Antibody mutations at the surface of an Acinetobacter DUF1364 protein

The binder covers a surface where helices meet a polar, partly acidic loop on the target, a DUF1364 domain-containing protein from Acinetobacter. It is an antibody Fv whose heavy chain (HC) lies mainly against the helices and whose light chain (LC) lies mainly along the loop. Every structure and binding outcome described here is computed rather than measured.

Target sequence: MSKAERISEHLRQFAKHQPCTLRLPGVCSDDAQHETTVMCHLSIGMRGVGMKVNDLFSIHACHTCHDALDRRRGDIEIDEGDVLKALCRTLELRMRAGLIQVKGMPQ

Starting design: VH: EVKLEESGGGLVQPGGSMKLSCAASGFLFIVVYMDWVRQSPEKGLEWVAEIKLKINNYATNYAESVKGRFTISRDDSRSVVYLQMNNLKPEDTGIYYCTGHKYEYWGQGTTLTVSS VL: DIVLTQSPASLAVSLGQRATISCRASESLYSSRVNYLNWFQQKAGQPPKFLIYAASLLVSGVPARFSGSGSGTDFSLIIHPVEEDDTAVYFCQQKLRYPWTFGGGTKLEIK

A model of the two together, with the target as the first chain:
């Protein structure tokens, strides 16, 4: 298993224990136990870089929020502000859990 | 390869104490919840205890039948989860499974027998 | 505590046919758009194996011939087509609220 595949696996493992960070109004089915939360990749393209770290451009989504994001064509409208908030929340969770570190900072 | 290996089971008299251990490998232990689940012919499968992550202040939950007598704990540096069991009763007899990652990972179990 | 009642206690099904195992909850398991019902398989001498969560979502790596259905208080595990390796005891579990409780199990035997 490559280093990138191991990191991706760790991010997926972590997500299953965490709250939905997308929290789409009228769609979100998240609960106190976070039973359906998974890592959900953002479909927003990143340019100019060999993006072998696409897993970092991801959020935590319960199954109803994940399905809504994947479709984007139904009667569910996706607010870019909700996606931005989800990314920020997900980054914060990953940093607190030690999955993301700033070089030179104490652990 | 994910492995969970329980140890510490055996024969104990009612009122006695026992500590179970579960050694984990093959996954990032510090980001997954860990549970104990037991099984007996009389009661079937019973959830016993859960311990969450450091970011959850290691919050724990217990089945009512063991609350106050059992303590789940984890050592993240050694990737081990424990179950301290005090004031054991015959109804605590069974196979004790260590399980994690919301039941995706299971050990083979260790047998506890509480008998006078 | 939420009580789960499984039926039948045992069944025998011919190879390649359909097996249906039922789980009834003492109260609704539906909340926040999720049915909090899991299914497990346990072969003799082995720990349980996780199959289905949220009533109908397959755990990664579980074959598509396993499926779950139902809502509220009535749930089913469906195995179609049944294979010889499916001989096991099957358990349901609720995750709506503590304590997480299990059904009594259903033995499946392949004729």
């Amino acid at each position: 298993m490559s280093k990138a595949e191991r990191i991706s696996e760790h991010l997926r493992q972590f997500a299953k224990h965490q709250p939905c960070t997308l929290r789409l109004p009228g769609v979100c089915s998240d609960d106190a136990q976070h039973e359906t939360t998974v890592m959900c990749h953002l479909s927003i393209g990143m340019r100019g870089v060999g993006m072998k770290v696409n897993d970092l451009f991801s959020i935590h989504a319960c199954h109803t929020c994940h399905d809504a994001l994947d479709r984007r064509r139904g009667d569910i409208e996706i607010d870019e502000g909700d996606v931005l908030k989800a990314l920020c929340r997900t980054l914060e969770l990953r940093m607190r859990a030690g999955l993301i570190q700033v070089k030179g900072m104490p652990q | 390869e994910v492995k969970l290996e329980e140890s510490g089971g055996g024969l104990v008299q009612p009122g006695g104490s026992m500590k179970l251990s579960c050694a984990a490998s093959g996954f990032l232990f510090i980001v997954v919840y860990m549970d104990w689940v037991r099984q007996s012919p009389e009661k079937g499968l019973e959830w016993v205890a859960e311990i969450k992550l450091k970011i959850n202040n290691y919050a724990t939950n217990y089945a009512e039948s063991v609350k106050g007598r059992f303590t789940i704990s984890r050592d993240d540096s050694r990737s081990v989860v424990y179950l301290q069991m005090n004031n054991l009763k015959p109804e605590d007899t069974g196979i004790y499974y260590c399980t994690g990652h919301k039941y995706e990972y299971w050990g083979q179990g260790t047998t506890l027998t509480v008998s006078s | 505590d939420i009580v789960l009642t499984q039926s039948p206690a045992s069944l025998a099904v011919s190879l390649g046919q359909r097996a249906t195992i039922s789980c009834r909850a003492s109260e609704s398991l539906y909340s926040s758009r999720v049915n909090y019902l899991n299914w497990f398989q346990q072969k003799a001498g082995q720990p349980p194996k996780f199959l289905i969560y949220a009533a109908s979502l397959l755990v990664s790596g579980v074959p598509a011939r396993f499926s779950g259905s139902g809502s509220g208080t009535d749930f089913s595990l469906i195995i179609h087509p049944v294979e010889e390796d499916d001989t096991a005891v099957y358990f349901c579990q609720q995750k709506l609220r503590y304590p997480w409780t299990f059904g009594g199990g259903t033995k499946l035997e392949i004729k």

Numbering is sequential along each chain, not by an antibody scheme. Binder residues carry HC or LC, and all others belong to the target. Each trial mutates the parent, the best design so far, which is replaced only when a mutation scores above it.

Trial 1. Q: HC Y105, in CDR-H3, hydrogen-bonds to target Q13. What does HC Y105W do? A: It scores about level with the parent and is not kept. Tryptophan rests against Q13, and that packing may offset the missing hydrogen bond.

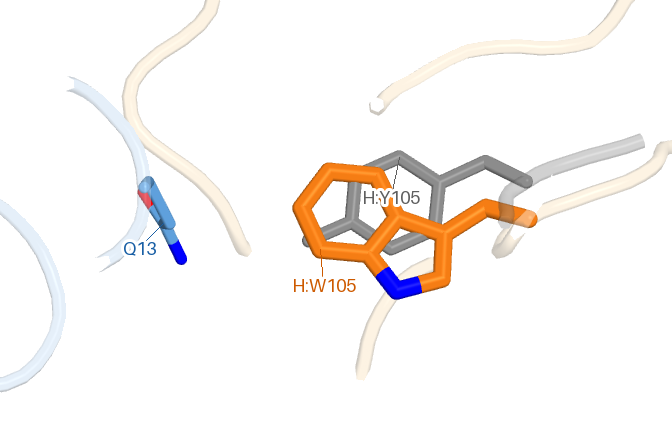
HC Y105W beside target Q13, with the old side chain gray, the new one orange and target residues blue. The close-ups each come from a single predicted structure, whose polar contacts are dashed; the discussion ignores those that don't recur across predictions.

Trial 2. Q: LC S32, in CDR-L1, only grazes target S29 and D30. How does LC S32N fare? A: It is predicted to boost binding greatly and is carried forward. Asparagine packs against S29 and hydrogen-bonds to the D30 backbone. Its longer side chain probably spans a gap that serine cannot.

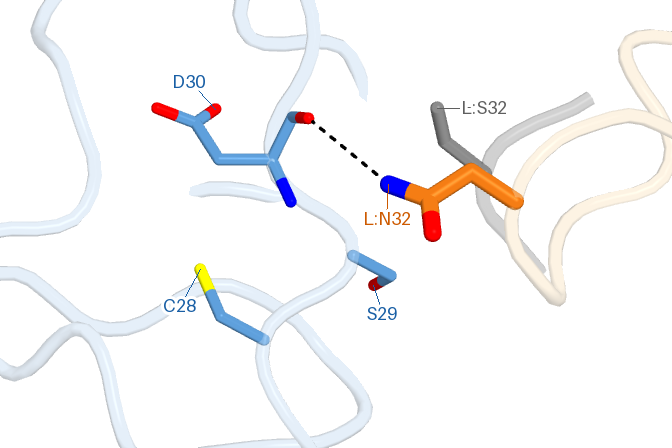
LC S32N with target C28, S29 and D30.

Trial 3. Q: With LC N32 in place, HC Y105 still hydrogen-bonds to target Q13. What does HC Y105W do in this parent? A: It scores below the parent. Tryptophan again trades the bond for packing, but now HC V31, HC V32 and HC H101 also lose contacts with target H17. The larger ring may shift the neighboring loops.

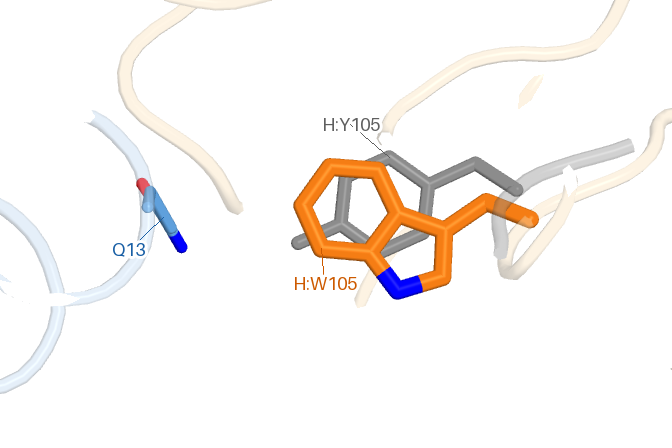
HC Y105W next to target Q13.

Trial 4. Q: The framework residue LC Y53 lies against target T36. What follows from LC Y53N? A: Predicted binding is greatly diminished. The asparagine and LC N38 both hydrogen-bond to target E35, while the packing on T36 and several HC contacts with H17 disappear. The new polar bonds apparently cannot replace a broad aromatic surface.

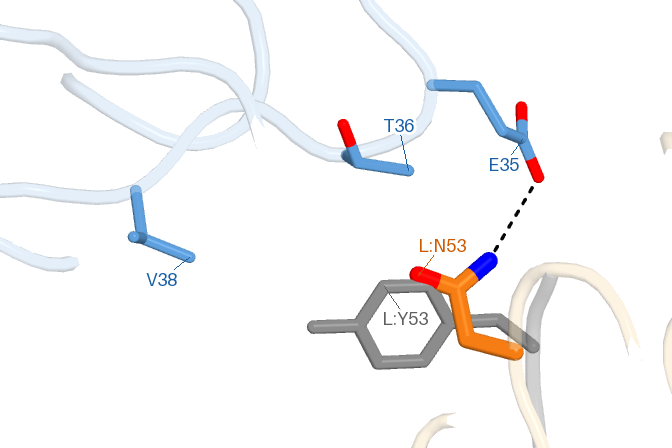
LC Y53N with target E35, T36 and V38.

Trial 5. Q: LC Y98, in CDR-L3, packs against target Q33 and hydrogen-bonds to it. How does LC Y98Q compare? A: It scores below the parent. Glutamine finds no stable contact, and HC K102 loses its bond to the K16 backbone. A rigid ring probably positions a polar group better here than a flexible chain does.

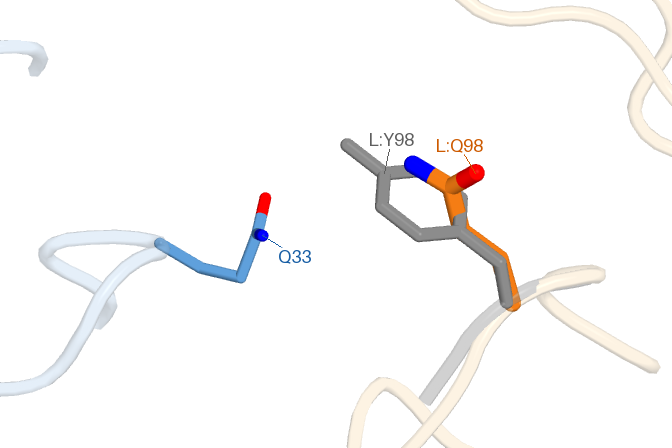
LC Y98Q beside target Q33.

Trial 6. Q: HC Y105H replaces the tyrosine that hydrogen-bonds to target Q13. What is the result? A: The design scores far below the parent. Histidine makes no lasting target contact, and some HC contacts with H17 go, although HC K102 gains a salt bridge to E35. Histidine seems too short to reach Q13, which even tryptophan still touches.

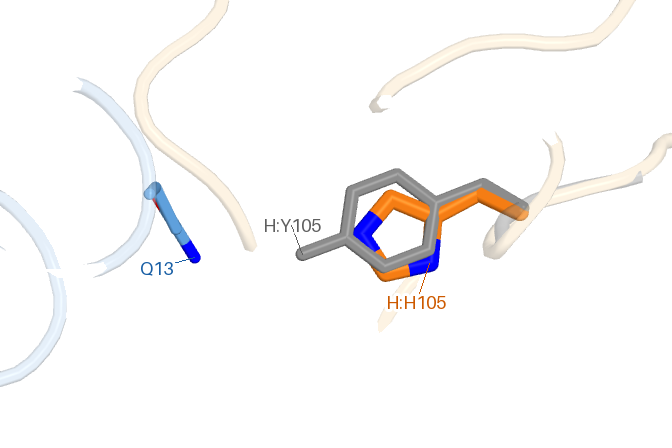
HC Y105H with target Q13.

Trial 7. Q: HC L28, in CDR-H1, leans on target H10. What happens with HC L28N? A: Predicted binding is about unchanged, so leucine stays. Asparagine keeps the packing and adds a hydrogen bond to H10, while its backbone bonds to Q13, as leucine's does in the starting design. The added bond may only repay the cost of stripping water from the amide.

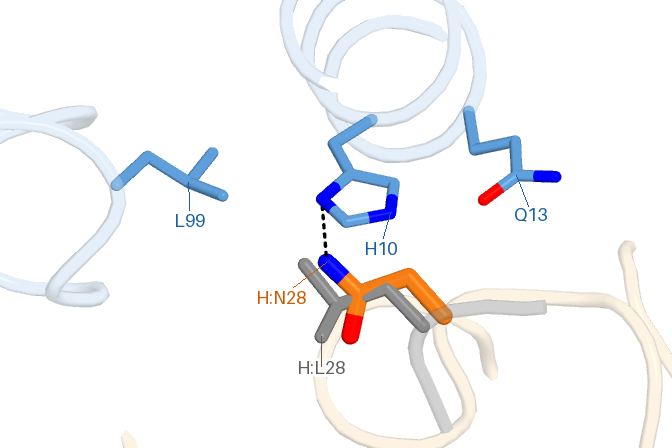
HC L28N with target H10, Q13 and L99.

Trial 8. Q: HC K52, in CDR-H2, brushes target A32 and Q33. What does HC K52N change? A: It is predicted to diminish binding. Asparagine has no consistent contact, HC V31 loses hold of H17 and L99, and HC V32 leaves H17. The lysine's faint contacts explain little, so the effect may be indirect.

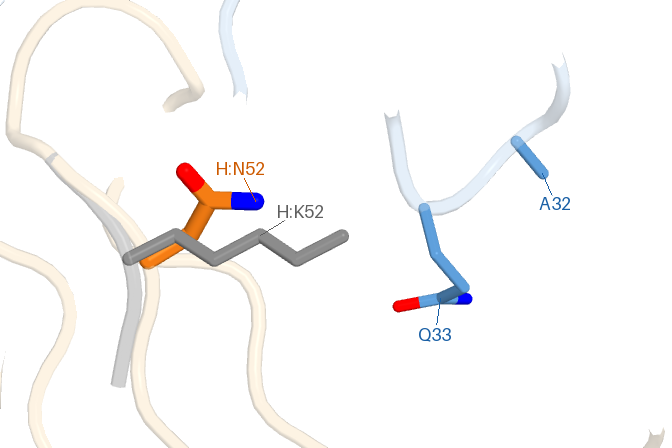
HC K52N near target A32 and Q33.

Trial 9. Q: LC Y36, in CDR-L1, hydrogen-bonds to target D31 and packs against D31 and E35. How does LC Y36P do? A: It scores below the parent. Proline only skims E35, and contacts shift in both chains. It lacks the ring and hydroxyl that appear to suit this acidic stretch, and it may also bend the antibody loop.

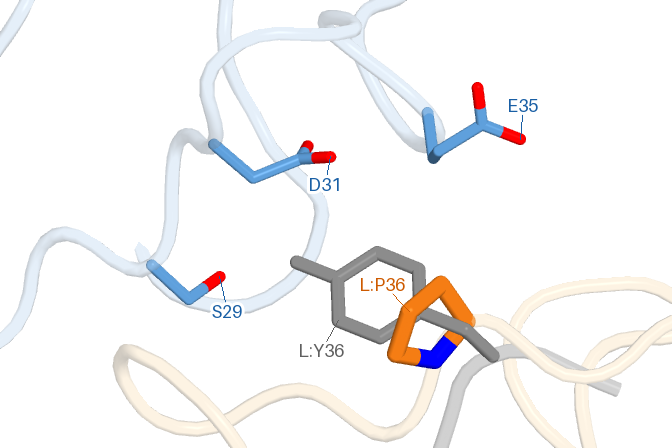
LC Y36P with target S29, D31 and E35.

Trial 10. Q: HC V32, in CDR-H1, sits against target H17. What is the effect of HC V32H? A: It is predicted to diminish binding sharply. Histidine packs against and hydrogen-bonds to Q13 instead, and the HC V31 backbone loses its bond to H17. The space beside H17 probably fits a small nonpolar group better than a polar ring.

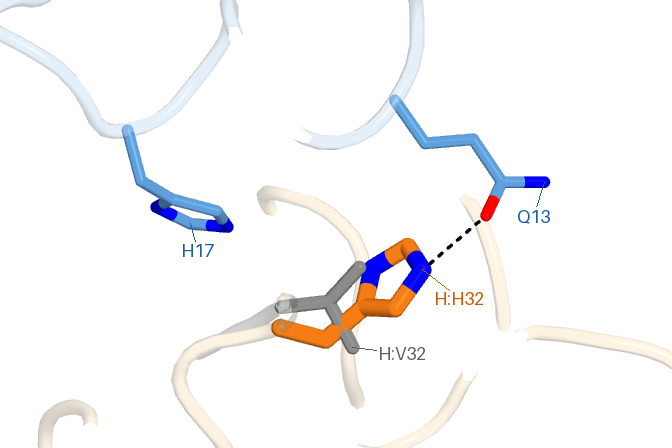
HC V32H with target Q13 and H17.

Trial 11. Q: HC K102, in CDR-H3, hydrogen-bonds to the backbone of target K16, Q33 and H34 and lies against H17. What comes of HC K102P? A: It scores far below the parent. The complex cannot be modelled with confidence, so the new contacts are unknown. Lysine's amino group likely ties the target's helix and loop to the antibody through their carbonyls, which proline cannot do.

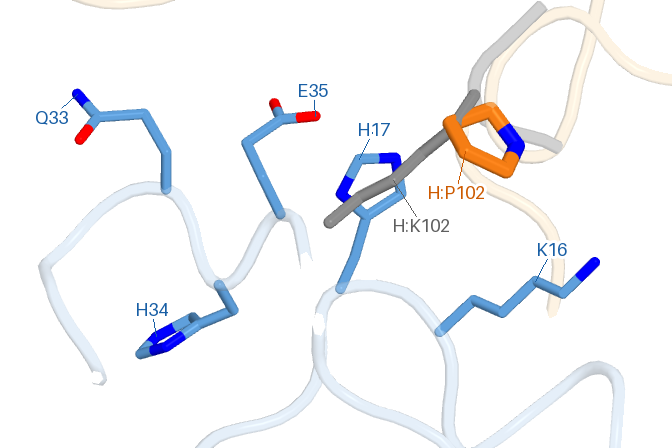
HC K102P with target K16, H17, Q33, H34 and E35.

Trial 12. Q: HC E104, in CDR-H3, forms a salt bridge with target K16. How does HC E104D compare? A: Predicted binding is diminished. The bridge survives, but HC H101 and HC K102 gain contacts while CDR-H1 loses some with H17. The shorter acid may keep its partner only by pulling the interface out of position.

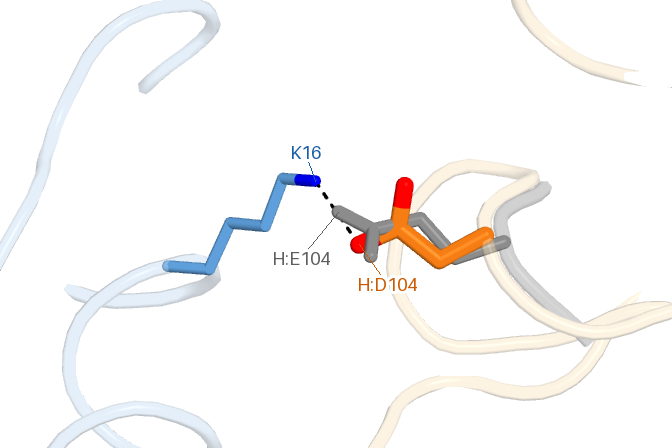
HC E104D beside target K16.

Trial 13. Q: HC Y33, in CDR-H1, packs against target H17 and hydrogen-bonds to it through both backbone and side chain. What does HC Y33A do? A: It scores about level with the parent, and tyrosine stays. Alanine keeps only the backbone bond, and HC V31, HC V32 and HC I55 lose contacts. New hydrogen bonds from HC K52 to Q33 and from HC H101 to H17 may compensate.

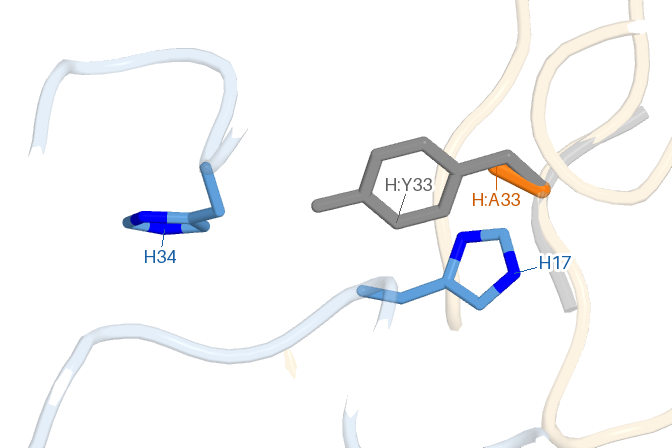
HC Y33A with target H17 and H34.

Trial 14. Q: LC R33, in CDR-L1, hydrogen-bonds to the backbone of target G26 and C28 and rests on V27 and T64. What about LC R33E? A: The mutation is predicted to diminish binding. Glutamate merely packs against S29. The likely reason is that it cannot donate hydrogen bonds to carbonyls, and its charge may also suit the acidic loop poorly.

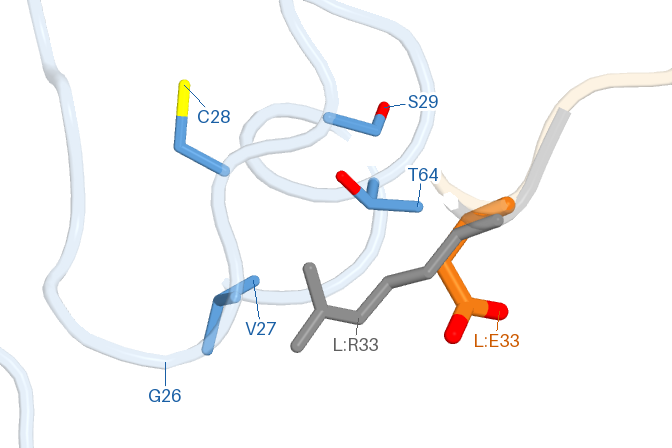
LC R33E with target G26, V27, C28, S29 and T64.

Trial 15. Q: HC H101, in CDR-H3, nestles among target Q13, K16 and H17. How does HC H101F fare? A: It scores far below the parent. Phenylalanine still touches Q13 and K16 but not H17, with which HC V31 and HC V32 also lose contacts. This polar niche seems to prefer a smaller ring that can hydrogen-bond.

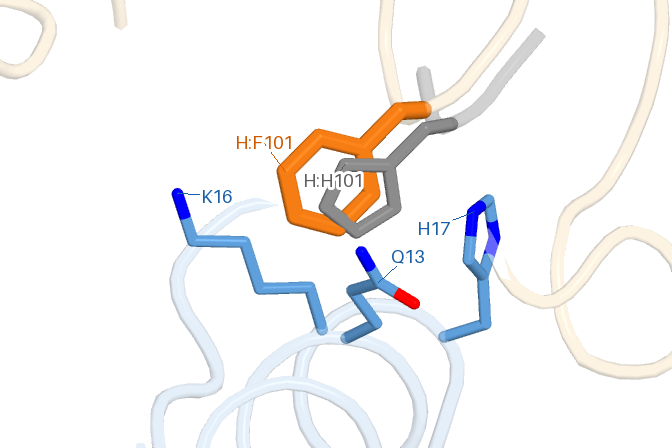
HC H101F with target Q13, K16 and H17.

Trial 16. Q: HC Y33L replaces the tyrosine that packs against and hydrogen-bonds to target H17. What results? A: Predicted binding holds about steady, and the parent stands. Leucine retains the packing and the backbone bond, perhaps enough to stand in for tyrosine. As with alanine, HC H101 gains a bond to H17 while HC V31 and HC V32 lose contacts there, so those losses alone need not be costly.

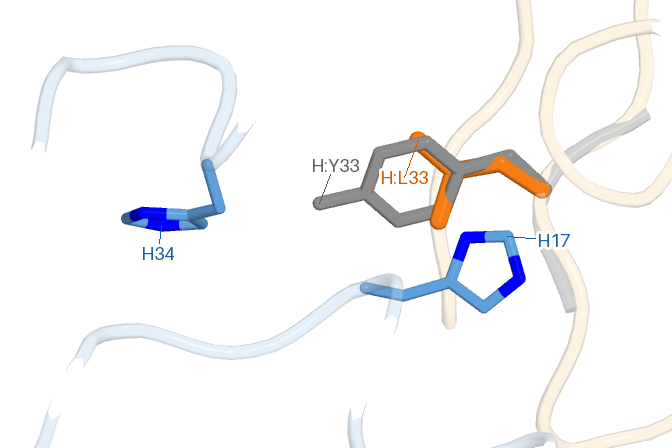
HC Y33L near target H17 and H34.

Trial 17. Q: The contacts of HC Y33 are all with target H17. What happens with HC Y33W? A: It is predicted to boost binding and is carried forward. Tryptophan gives up the side-chain hydrogen bond, keeps the backbone bond and packs against Q33 and H34 as well as H17. Its broad ring probably helps by spanning helix and loop, which alanine, leucine and tyrosine do not.

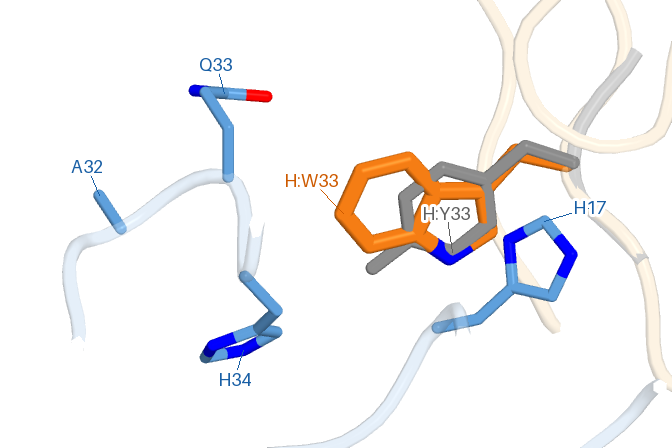
HC Y33W with target H17, A32, Q33 and H34.

The best design overall is LC S32N + HC Y33W. It scores far above the start, and its interface is predicted with confidence.

Final design: VH: EVKLEESGGGLVQPGGSMKLSCAASGFLFIVVWMDWVRQSPEKGLEWVAEIKLKINNYATNYAESVKGRFTISRDDSRSVVYLQMNNLKPEDTGIYYCTGHKYEYWGQGTTLTVSS VL: DIVLTQSPASLAVSLGQRATISCRASESLYSNRVNYLNWFQQKAGQPPKFLIYAASLLVSGVPARFSGSGSGTDFSLIIHPVEEDDTAVYFCQQKLRYPWTFGGGTKLEIK

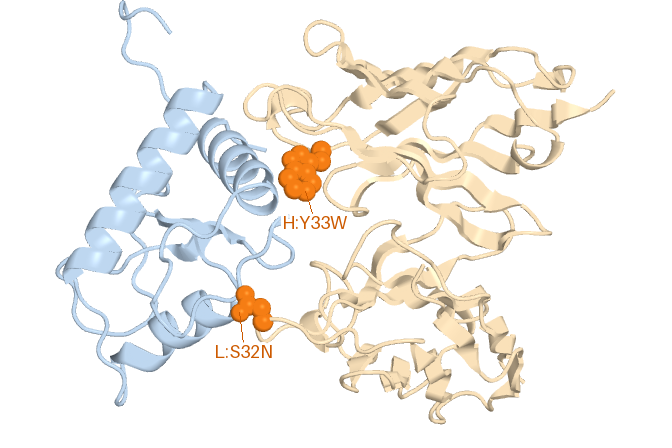
The final complex, with the target pale blue, the binder pale orange and the side chains of LC S32N + HC Y33W as orange spheres.

On the target helix bearing Q13, K16 and H17, the predictions favor a small valine at HC 32, histidine at HC 101, the full reach of glutamate at HC 104 and a hydrogen-bonding tyrosine at HC 105. Between helix and loop, they favor a broad tryptophan at HC 33 and a lysine at HC 102 that bonds to the target backbone. Along the loop, they favor hydrogen-bond donors, LC N32 and LC R33, and tyrosines at LC 36, LC 53 and LC 98.

HC 28 accepts leucine or asparagine, and HC 33 tolerates alanine or leucine without gain, while HC K52 is better kept than changed to asparagine. The predictions argue against proline at HC 102 or LC 36, a reversed charge at LC 33, bulkier rings at HC 32 or HC 101, and shorter side chains at HC 104, HC 105, LC 53 or LC 98.